Designing a minibinder against a neocarzinostatin family protein

The target is a neocarzinostatin family protein from Streptomyces.

Target sequence: MKDLITRSRIAKLAASGAAVAATVLLATPASAATAISVTPSSGLSDGQTVTVSGSGYTPGAAVNVGECASATLCSNDVKFLTADANGAISTTLAVKKTFVAKDWSTGQDVTVDCAAAGTQCNVTAWEQTTGNTVQNISFN

Starting binder sequence: DDLDALPTPAERLAAYTRRFFAEYGYYLKEKGKGPKGFTPEEEKEQIEYMKMIVKKMKKYAAEAAAQ

Predicted structure:
């Protein structure tokens, strides 16, 4: 039963996303790329609140925003938003210089250090049908 | 529905990336429900599913980069 329930939830999420994606925005071209703006995006302090604005999303769709170090390595402190009638989102987000994330390649928790060599942290916004959009951030 | 059947590695990567983020949002919402969310067995199953998605993303990223 629970395998069927889990797979049914996946199918419902995919179907909902597809149905919402069919809505056409009369004021803008269909298929416009999603975009986000993070202010400020550099010179950040640990725990600093940034403003995240986004556009190009499907009106009424769920859009989630979080801090990540890669597509599969994100903080669990996620904002769950709904795109407005113009396909826009707006939120604040507290960004951390270090944060715990589940590493989805291993299933284990790791600590991300945004100051570590070879690590590029970002703010990611994602919607099921239009995908994800990334803005790199940097800390002092 | 069959993401492996998409025509190109880049399209497959994009589709699996979207699936990953949908499942990640679902995971976080279920974890936030406490006892009413995942059982331990359901959580383990979801984690293994998401690990498979990541494996597919890595595979198709490598194939897309080789084109």
């Amino acid at each position: 039963m629970k395998d069927l329930i889990t797979r049914s939830r996946i199918a419902k999420l995919a179907a909902s996303g597809a149905a919402v994606a069919a809505t056409v925005l009369l004021a803008t071209p269909a298929s416009a790329a999603t975009a986000i703006s993070v202010t400020p995006s550099s010179g950040l302090s640990d725990g600093q609140t940034v403003t995240v604005s986004g556009s190009g999303y499907t009106p009424g769709a769920a859009v989630n925003v979080g801090e990540c170090a890669s597509a599969t390595l994100c903080s669990n402190d996620v904002k769950f938003l709904t795109a407005d009638a113009n396909g826009a989102i707006s939120t604040t987000l507290a960004v951390k210089k270090t944060f715990v994330a589940k590493d989805w390649s291993t299933g284990q928790d790791v600590t991300v250090d945004c100051a570590a060599a070879g690590t590029q942290c970002n703010v990611t916004a994602w919607e099921q049908t239009t995908g994800n959009t990334v803005q790199n951030i940097s800390f002092n | 529905d069959d993401l492996d059947a998409l025509p190109t590695p880049a399209e497959r990567l994009a589709a699996y990336t979207r699936r990953f983020f949908a499942e990640y949002g679902y995971y976080l919402k279920e974890k936030g429900k406490g006892p009413k969310g995942f059982t331990p067995e359901e959580e383990k199953e979801q984690i293994e599913y998401m690990k498979m998605i990541v494996k597919k993303m890595k595979k198709y990223a490598a194939e897309a980069a080789a084109q």

All structures and outcomes here are computed predictions, not measurements.

1. Are the binder mutations Y to W at position 24 and P to E at position 40 neutral as far as predicted binding goes? Result: Yes, roughly neutral, and the starting design remains the running best. Binder Y24, in the first helix, lies against target C74, W104 and W126 and hydrogen bonds to target N76 and the backbone of C74 and S75. In a shifted pose, W24 gives up those bonds and trades target W126 for V78, which suggests that the bonds are dispensable. Binder position 40 has no lasting contact in either form.

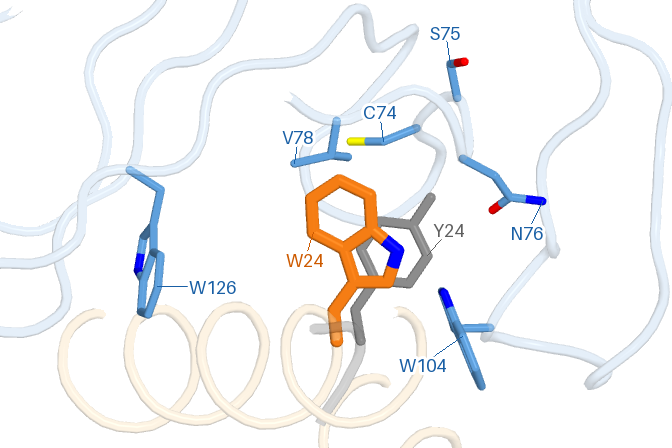
Y to W at position 24, with the old side chain gray, the new one orange, and target C74, S75, N76, V78, W104 and W126 blue. In every panel, a dashed line is a polar contact in that particular model; only those that persist from model to model count as bonds in the text.

2. How does a variant with R to P at position 18, E to Q at position 42 and I to Q at position 47 compare with the running best in predicted affinity? Result: It falls far short. Binder R18 rests on target G131, whereas P18 only grazes G131 and Q128 as the pose shifts. Binder Q47 still meets target W104, and position 42 stays unengaged. Proline may distort the first helix, though its effect is not isolated.

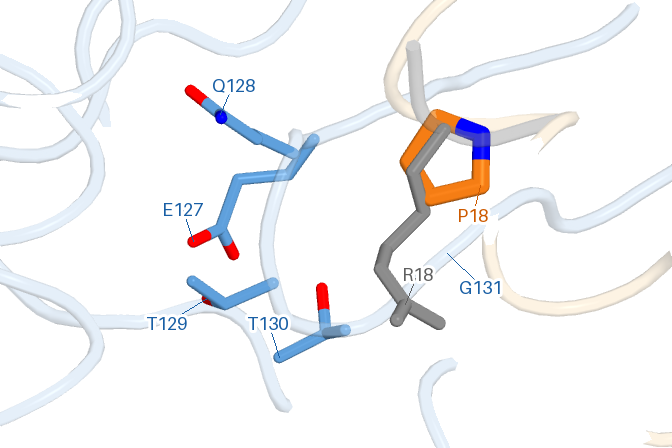
R to P at position 18, beside target Q128, T129 and G131.

3. Which direction does predicted affinity move with R to M at position 12, Y to F at position 24 and A to K at position 62? Result: Upward, and this variant becomes the running best. Without the hydroxyl, binder F24 loses the hydrogen bonds but keeps target C74, W104 and W126 and adds V78. A plain ring plausibly suits these largely nonpolar neighbours. The pose also shifts, bringing binder M12 onto target A21, binder P7 and A15 onto target V24, and binder Y16 onto target V20, so the credit may be shared. Binder K62 has no regular partner.

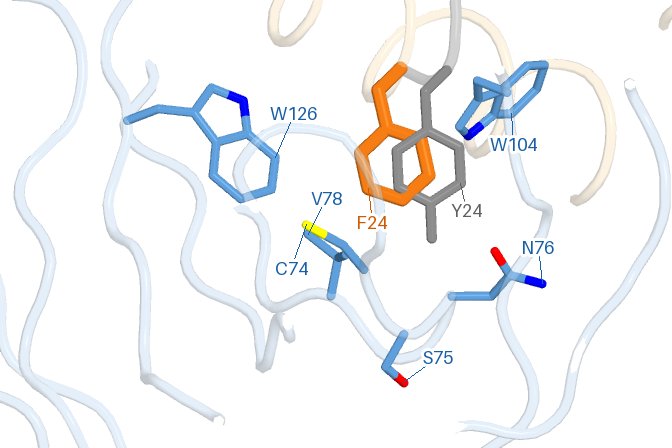
Y to F at position 24, among target C74, N76, V78, W104 and W126.

4. How do F to Q at position 20 and E to D at position 42 alter the way the binder is predicted to recognise the target? Result: Recognition worsens sharply, and no reliable bound arrangement emerges. In the running best, binder F20 covers target T72 and W104, while E42 merely brushes target I5. Putting a polar amide in place of the ring beside W104 is the likelier cause.

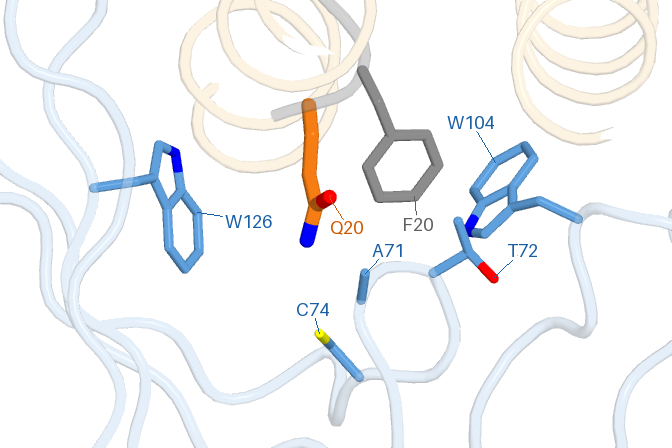
F to Q at position 20, overlaid on the earlier pose near target T72 and W104.

5. Do M to F at position 50 and V to L at position 54 weaken or strengthen the binder's predicted grip? Result: They weaken it greatly, leaving its placement uncertain. Binder M50 and V54 both meet target W104 from the second helix, and V54 also touches target T72 and S105. Both replacements are hydrophobic but bulkier, so space around W104 may be tight.

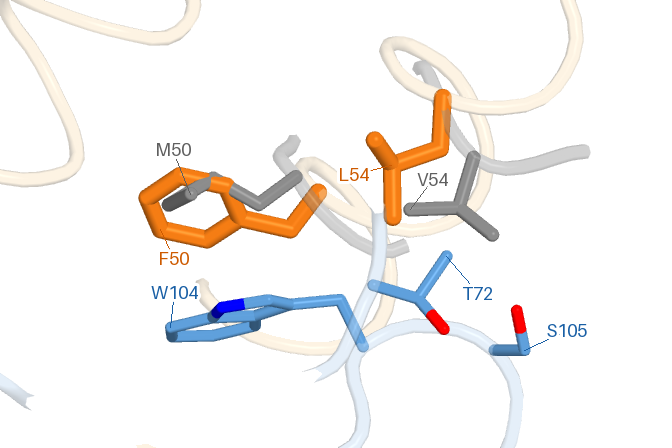
M to F at position 50 and V to L at position 54, with target T72, W104 and S105.

6. Is the combination of G to F at position 37, M to S at position 50 and V to H at position 54 neutral for predicted binding? Result: No, it is highly detrimental, and the binder finds no convincing pose. Serine is probably too short to replace binder M50 against target W104, and histidine is larger and more polar than V54. Binder G37 has no stable target contact, but losing glycine could strain its loop.

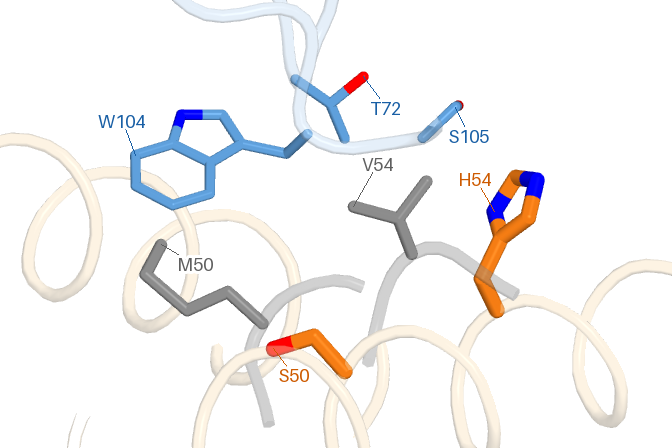
M to S at position 50 and V to H at position 54, overlaid on the earlier pose beside target T72, W104 and S105.

7. How does a variant with G to I at position 25, Y to D at position 26 and K to W at position 29 compare with the running best in predicted affinity? Result: It falls far below it and cannot be placed reliably. Before the mutations, binder G25 just reaches target N64 and F80, K29 leans on F80, and Y26 has no consistent partner. Two bulkier side chains may crowd the target strand carrying F80.

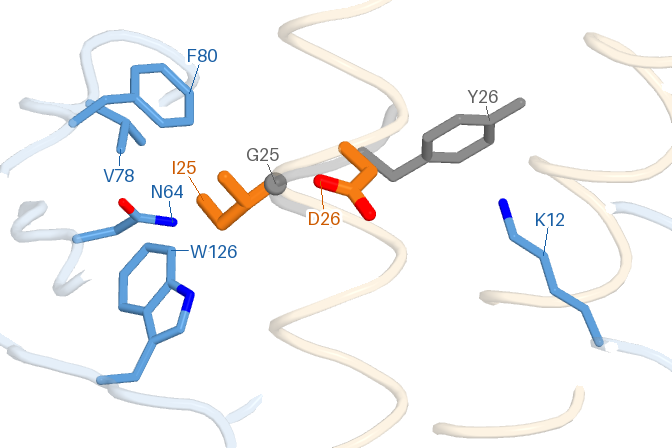
G to I at position 25 and Y to D at position 26, superposed on the earlier pose with target K12, N64, F80 and W126.

8. Which way does predicted affinity move with F to P at position 21 and K to T at position 58? Result: Steeply downward, with no trustworthy pose. Binder F21 sits among target A71, C74, T124, W126 and N132 and makes a backbone hydrogen bond to W126, while binder K58 hydrogen bonds to target S105. Proline removes a well-connected ring and probably disturbs the helix, and threonine may not reach S105.

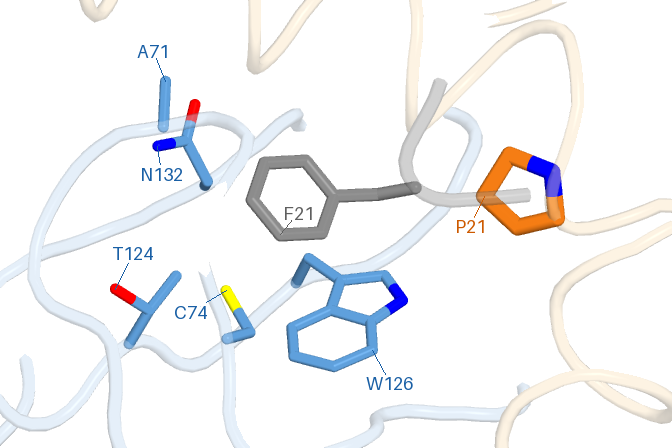
F to P at position 21, overlaid on the earlier pose among target A71, C74, T124, W126 and N132.

9. How do F to T at position 20, F to Y at position 24 and K to L at position 51 alter predicted recognition of the target? Result: Recognition worsens severely, and the bound position is unresolved. Binder Y24 was compatible with a defined pose in the starting design, so suspicion falls more on the other mutations. These remove the F20 ring from target T72 and W104, and replace the lysine lying along target S105 and T106.

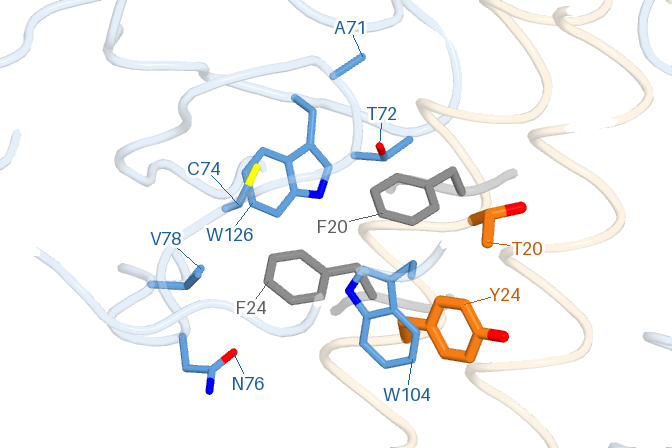
F to T at position 20 and F to Y at position 24, superposed on the earlier pose with target T72, C74, W104 and W126.

10. Do F to Y at position 21 and L to F at position 28 loosen or tighten the modelled grip? Result: They loosen it greatly. In a shifted pose, binder Y21 keeps target C74 and W126 and gains V78 and a backbone hydrogen bond to N64, but leaves A71, T124 and N132. Binder F28 loses the hold L28 had on target N76, V78 and F80, and binder F24 comes away from C74 and W104. Either enlarged side chain could be pushing the helix out of place.

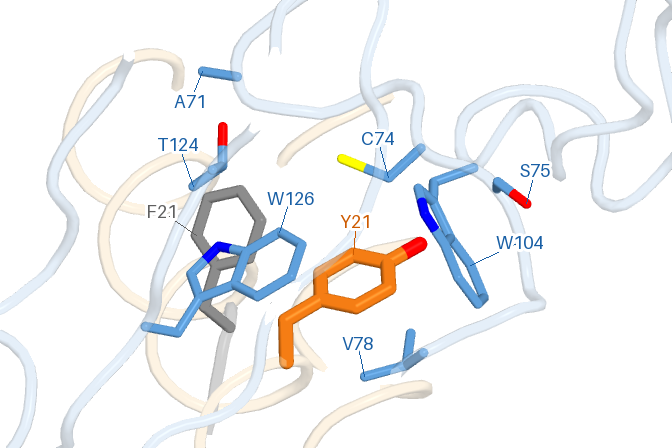
F to Y at position 21, with target A71, C74, V78, T124 and W126.

11. Are Y to R at position 26 and L to M at position 28 neutral as far as predicted binding goes? Result: No, they are strongly detrimental, and no dependable pose remains. Binder Y26 has no persistent contact, whereas L28 fits against target N76, V78 and F80. That patch may prefer branched leucine to flexible methionine, although the added positive charge could also matter.

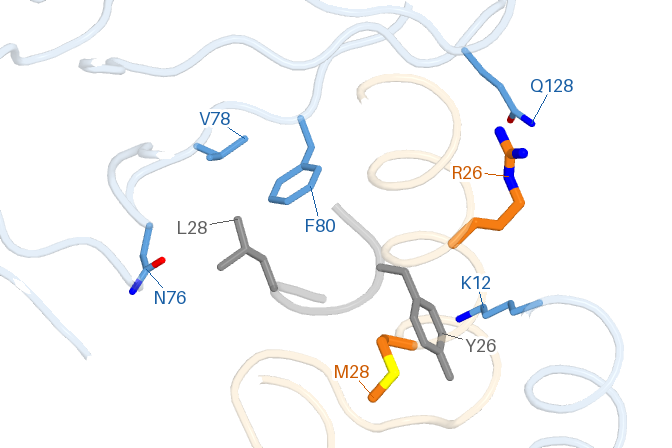
Y to R at position 26 and L to M at position 28, overlaid on the earlier pose near target K12, N76, V78 and F80.

12. How does a variant with F to H at position 20, G to L at position 25 and I to L at position 47 compare with the running best in expected affinity? Result: It trails far behind, with its docking uncertain. Binder F20 and I47 both touch target W104. Histidine offers a smaller, more polar ring, and leucine changes the branching at 47, while L25 may be awkward beside target N64 and F80. Any of these could contribute.

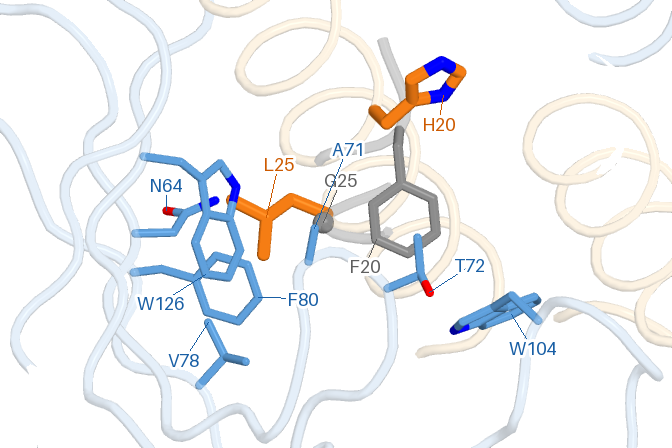
F to H at position 20 and G to L at position 25, superposed on the earlier pose with target N64, T72, F80 and W104.

13. Which direction does predicted affinity take with A to Y at position 15 and F to W at position 24? Result: Downward. Binder W24 retains target C74, V78 and W104 but misses W126, as in trial 1, so the larger ring may fit less well than phenylalanine. The pose also shifts: binder positions 7 and 15 leave target V24, and binder M12 and Y16 leave target A21 and V20. Either mutation could be responsible.

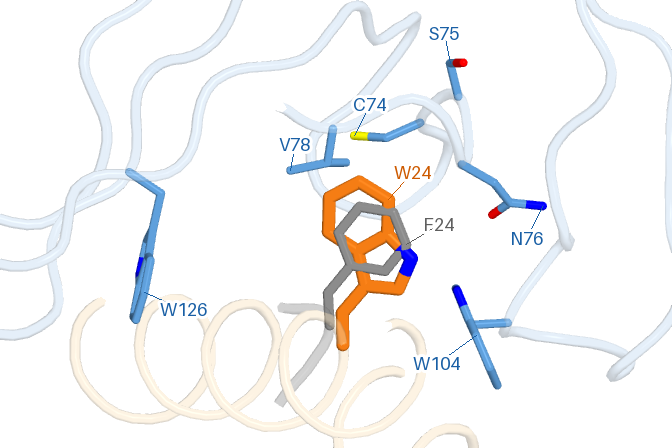
F to W at position 24, among target C74, V78, W104 and W126.

14. How do F to V at position 21, E to D at position 45 and K to D at position 58 alter modelled recognition? Result: Recognition worsens. Of the target pocket that binder F21 fills, V21 reaches only W126, suggesting that valine is too small. The pose shifts, and the salt bridge from binder E45 to target R9 and the hydrogen bond from binder K58 to target S105 also disappear, so the loss may have several sources.

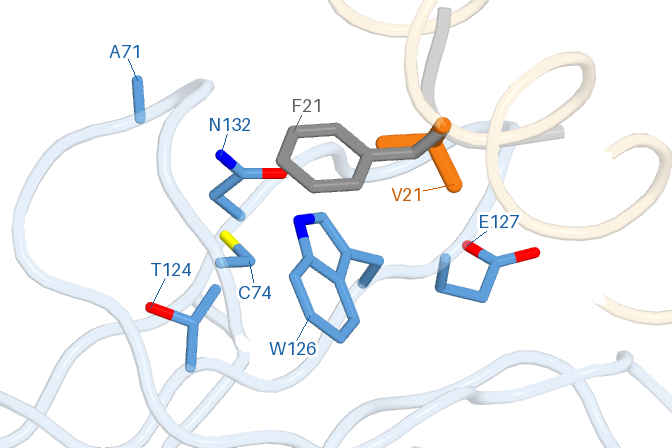
F to V at position 21, beside target A71, C74, T124, W126 and N132.

15. Do Q to H at position 46 and I to R at position 47 weaken or strengthen the predicted grip? Result: They strengthen it, and both join the running best. Binder R47 keeps the contact isoleucine made with target W104 and extends to G107. Arginine's long side chain can lie along an aromatic ring, which may explain the gain. Binder H46 gives up a faint contact with target K12, and its contribution cannot be separated.

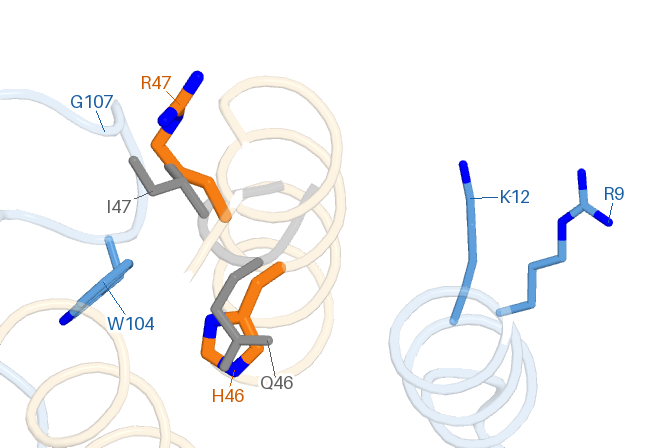
Q to H at position 46 and I to R at position 47, with target R9, K12, W104 and G107.

16. Are G to T at position 25 and A to E at position 61 neutral for predicted binding? Result: No, they are beneficial, and both are carried forward. Where glycine hardly reached the target, binder T25 hydrogen bonds to target N64 and W126 and rests on F80. A small side chain with a hydroxyl seems to suit this partly polar spot, where isoleucine and leucine could offer no such bonds. The gain comes despite a pose shift that costs binder F21 its backbone hydrogen bond to W126. Binder E61 makes no lasting contact.

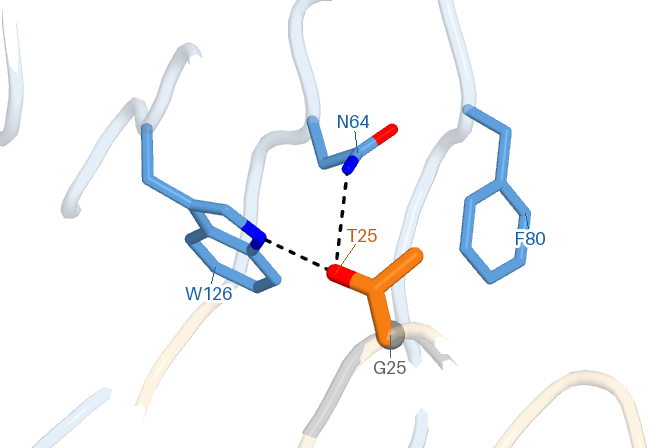
G to T at position 25, with the old binder overlaid on the new pose beside target N64, F80 and W126.

17. How does a variant with R to Y at position 19 and F to L at position 21 compare with the running best in predicted affinity? Result: It matches it closely and is not adopted. Binder L21 keeps target W126 and N132 and restores the backbone hydrogen bond to W126, but loses A71, C74 and T124. As the pose shifts, binder Y19 picks up target V24 and binder F20 gains target A71, perhaps offsetting those losses.

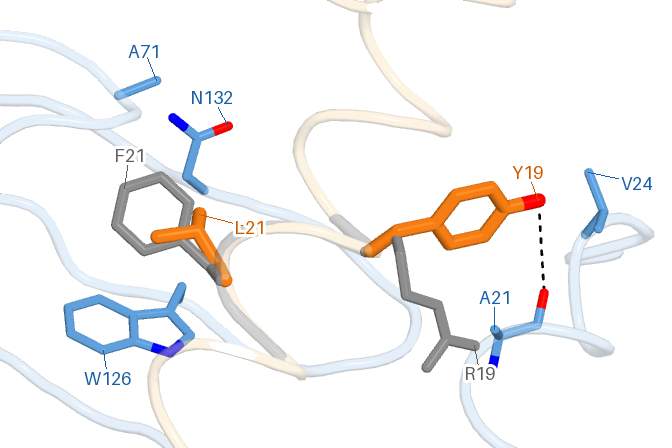
R to Y at position 19 and F to L at position 21, with the old binder overlaid on the new pose near target V24, A71, W126 and N132.

18. Which way does predicted affinity move with Y to Q at position 27, Y to M at position 49 and V to S at position 54? Result: Far downward, without a credible pose. In the running best, binder Y27 and V54 both border target W104, V54 also meets target T72 and S105, and Y49 has no regular partner. The two polar replacements probably strip hydrophobic cover from W104.

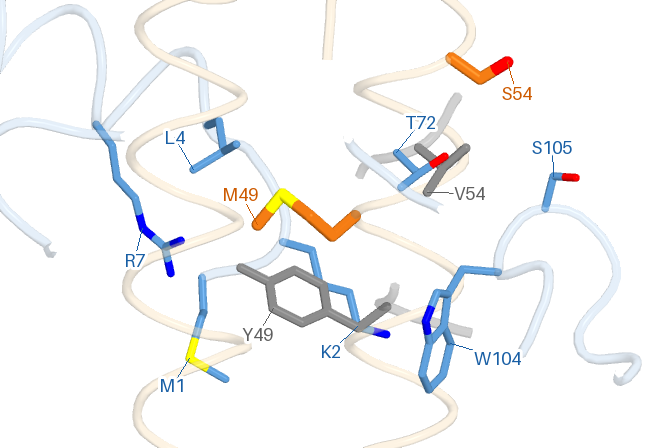
Y to M at position 49 and V to S at position 54, superposed on the earlier pose with target L4, R7, T72, W104 and S105.

The overall best is the design from trial 16, which also carries the mutations of trials 3 and 15. It has a confidently modelled interface and is predicted to bind far better than the starting design.

Final binder sequence: DDLDALPTPAEMLAAYTRRFFAEFTYYLKEKGKGPKGFTPEEEKEHREYMKMIVKKMKKYEKEAAAQ

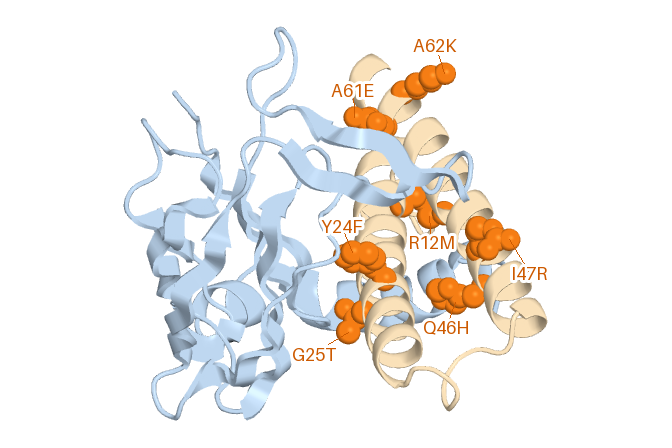
The whole final complex, with the target pale blue, the binder pale orange, and side chains that differ from the start as orange spheres.

Since every trial changes several residues, the preferences of single positions are inferences. The predictions favor a first helix that sets nonpolar side chains around target C74, W104 and W126: phenylalanine at binder positions 20, 21 and 24, with leucine tolerated at 21 alongside Y19. They also favor threonine at 25 to hydrogen bond with target N64 and W126, and leucine at 28 against target N76, V78 and F80. Target W104 is further enclosed by binder Y27, a long arginine at 47, a flexible methionine at 50 and a compact valine at 54.

The predictions argue against proline in the first helix, polar replacements at 20, tyrosine or valine at 21, bulky hydrophobic residues at 25, phenylalanine or methionine at 28, and larger or more polar side chains at 50 and 54.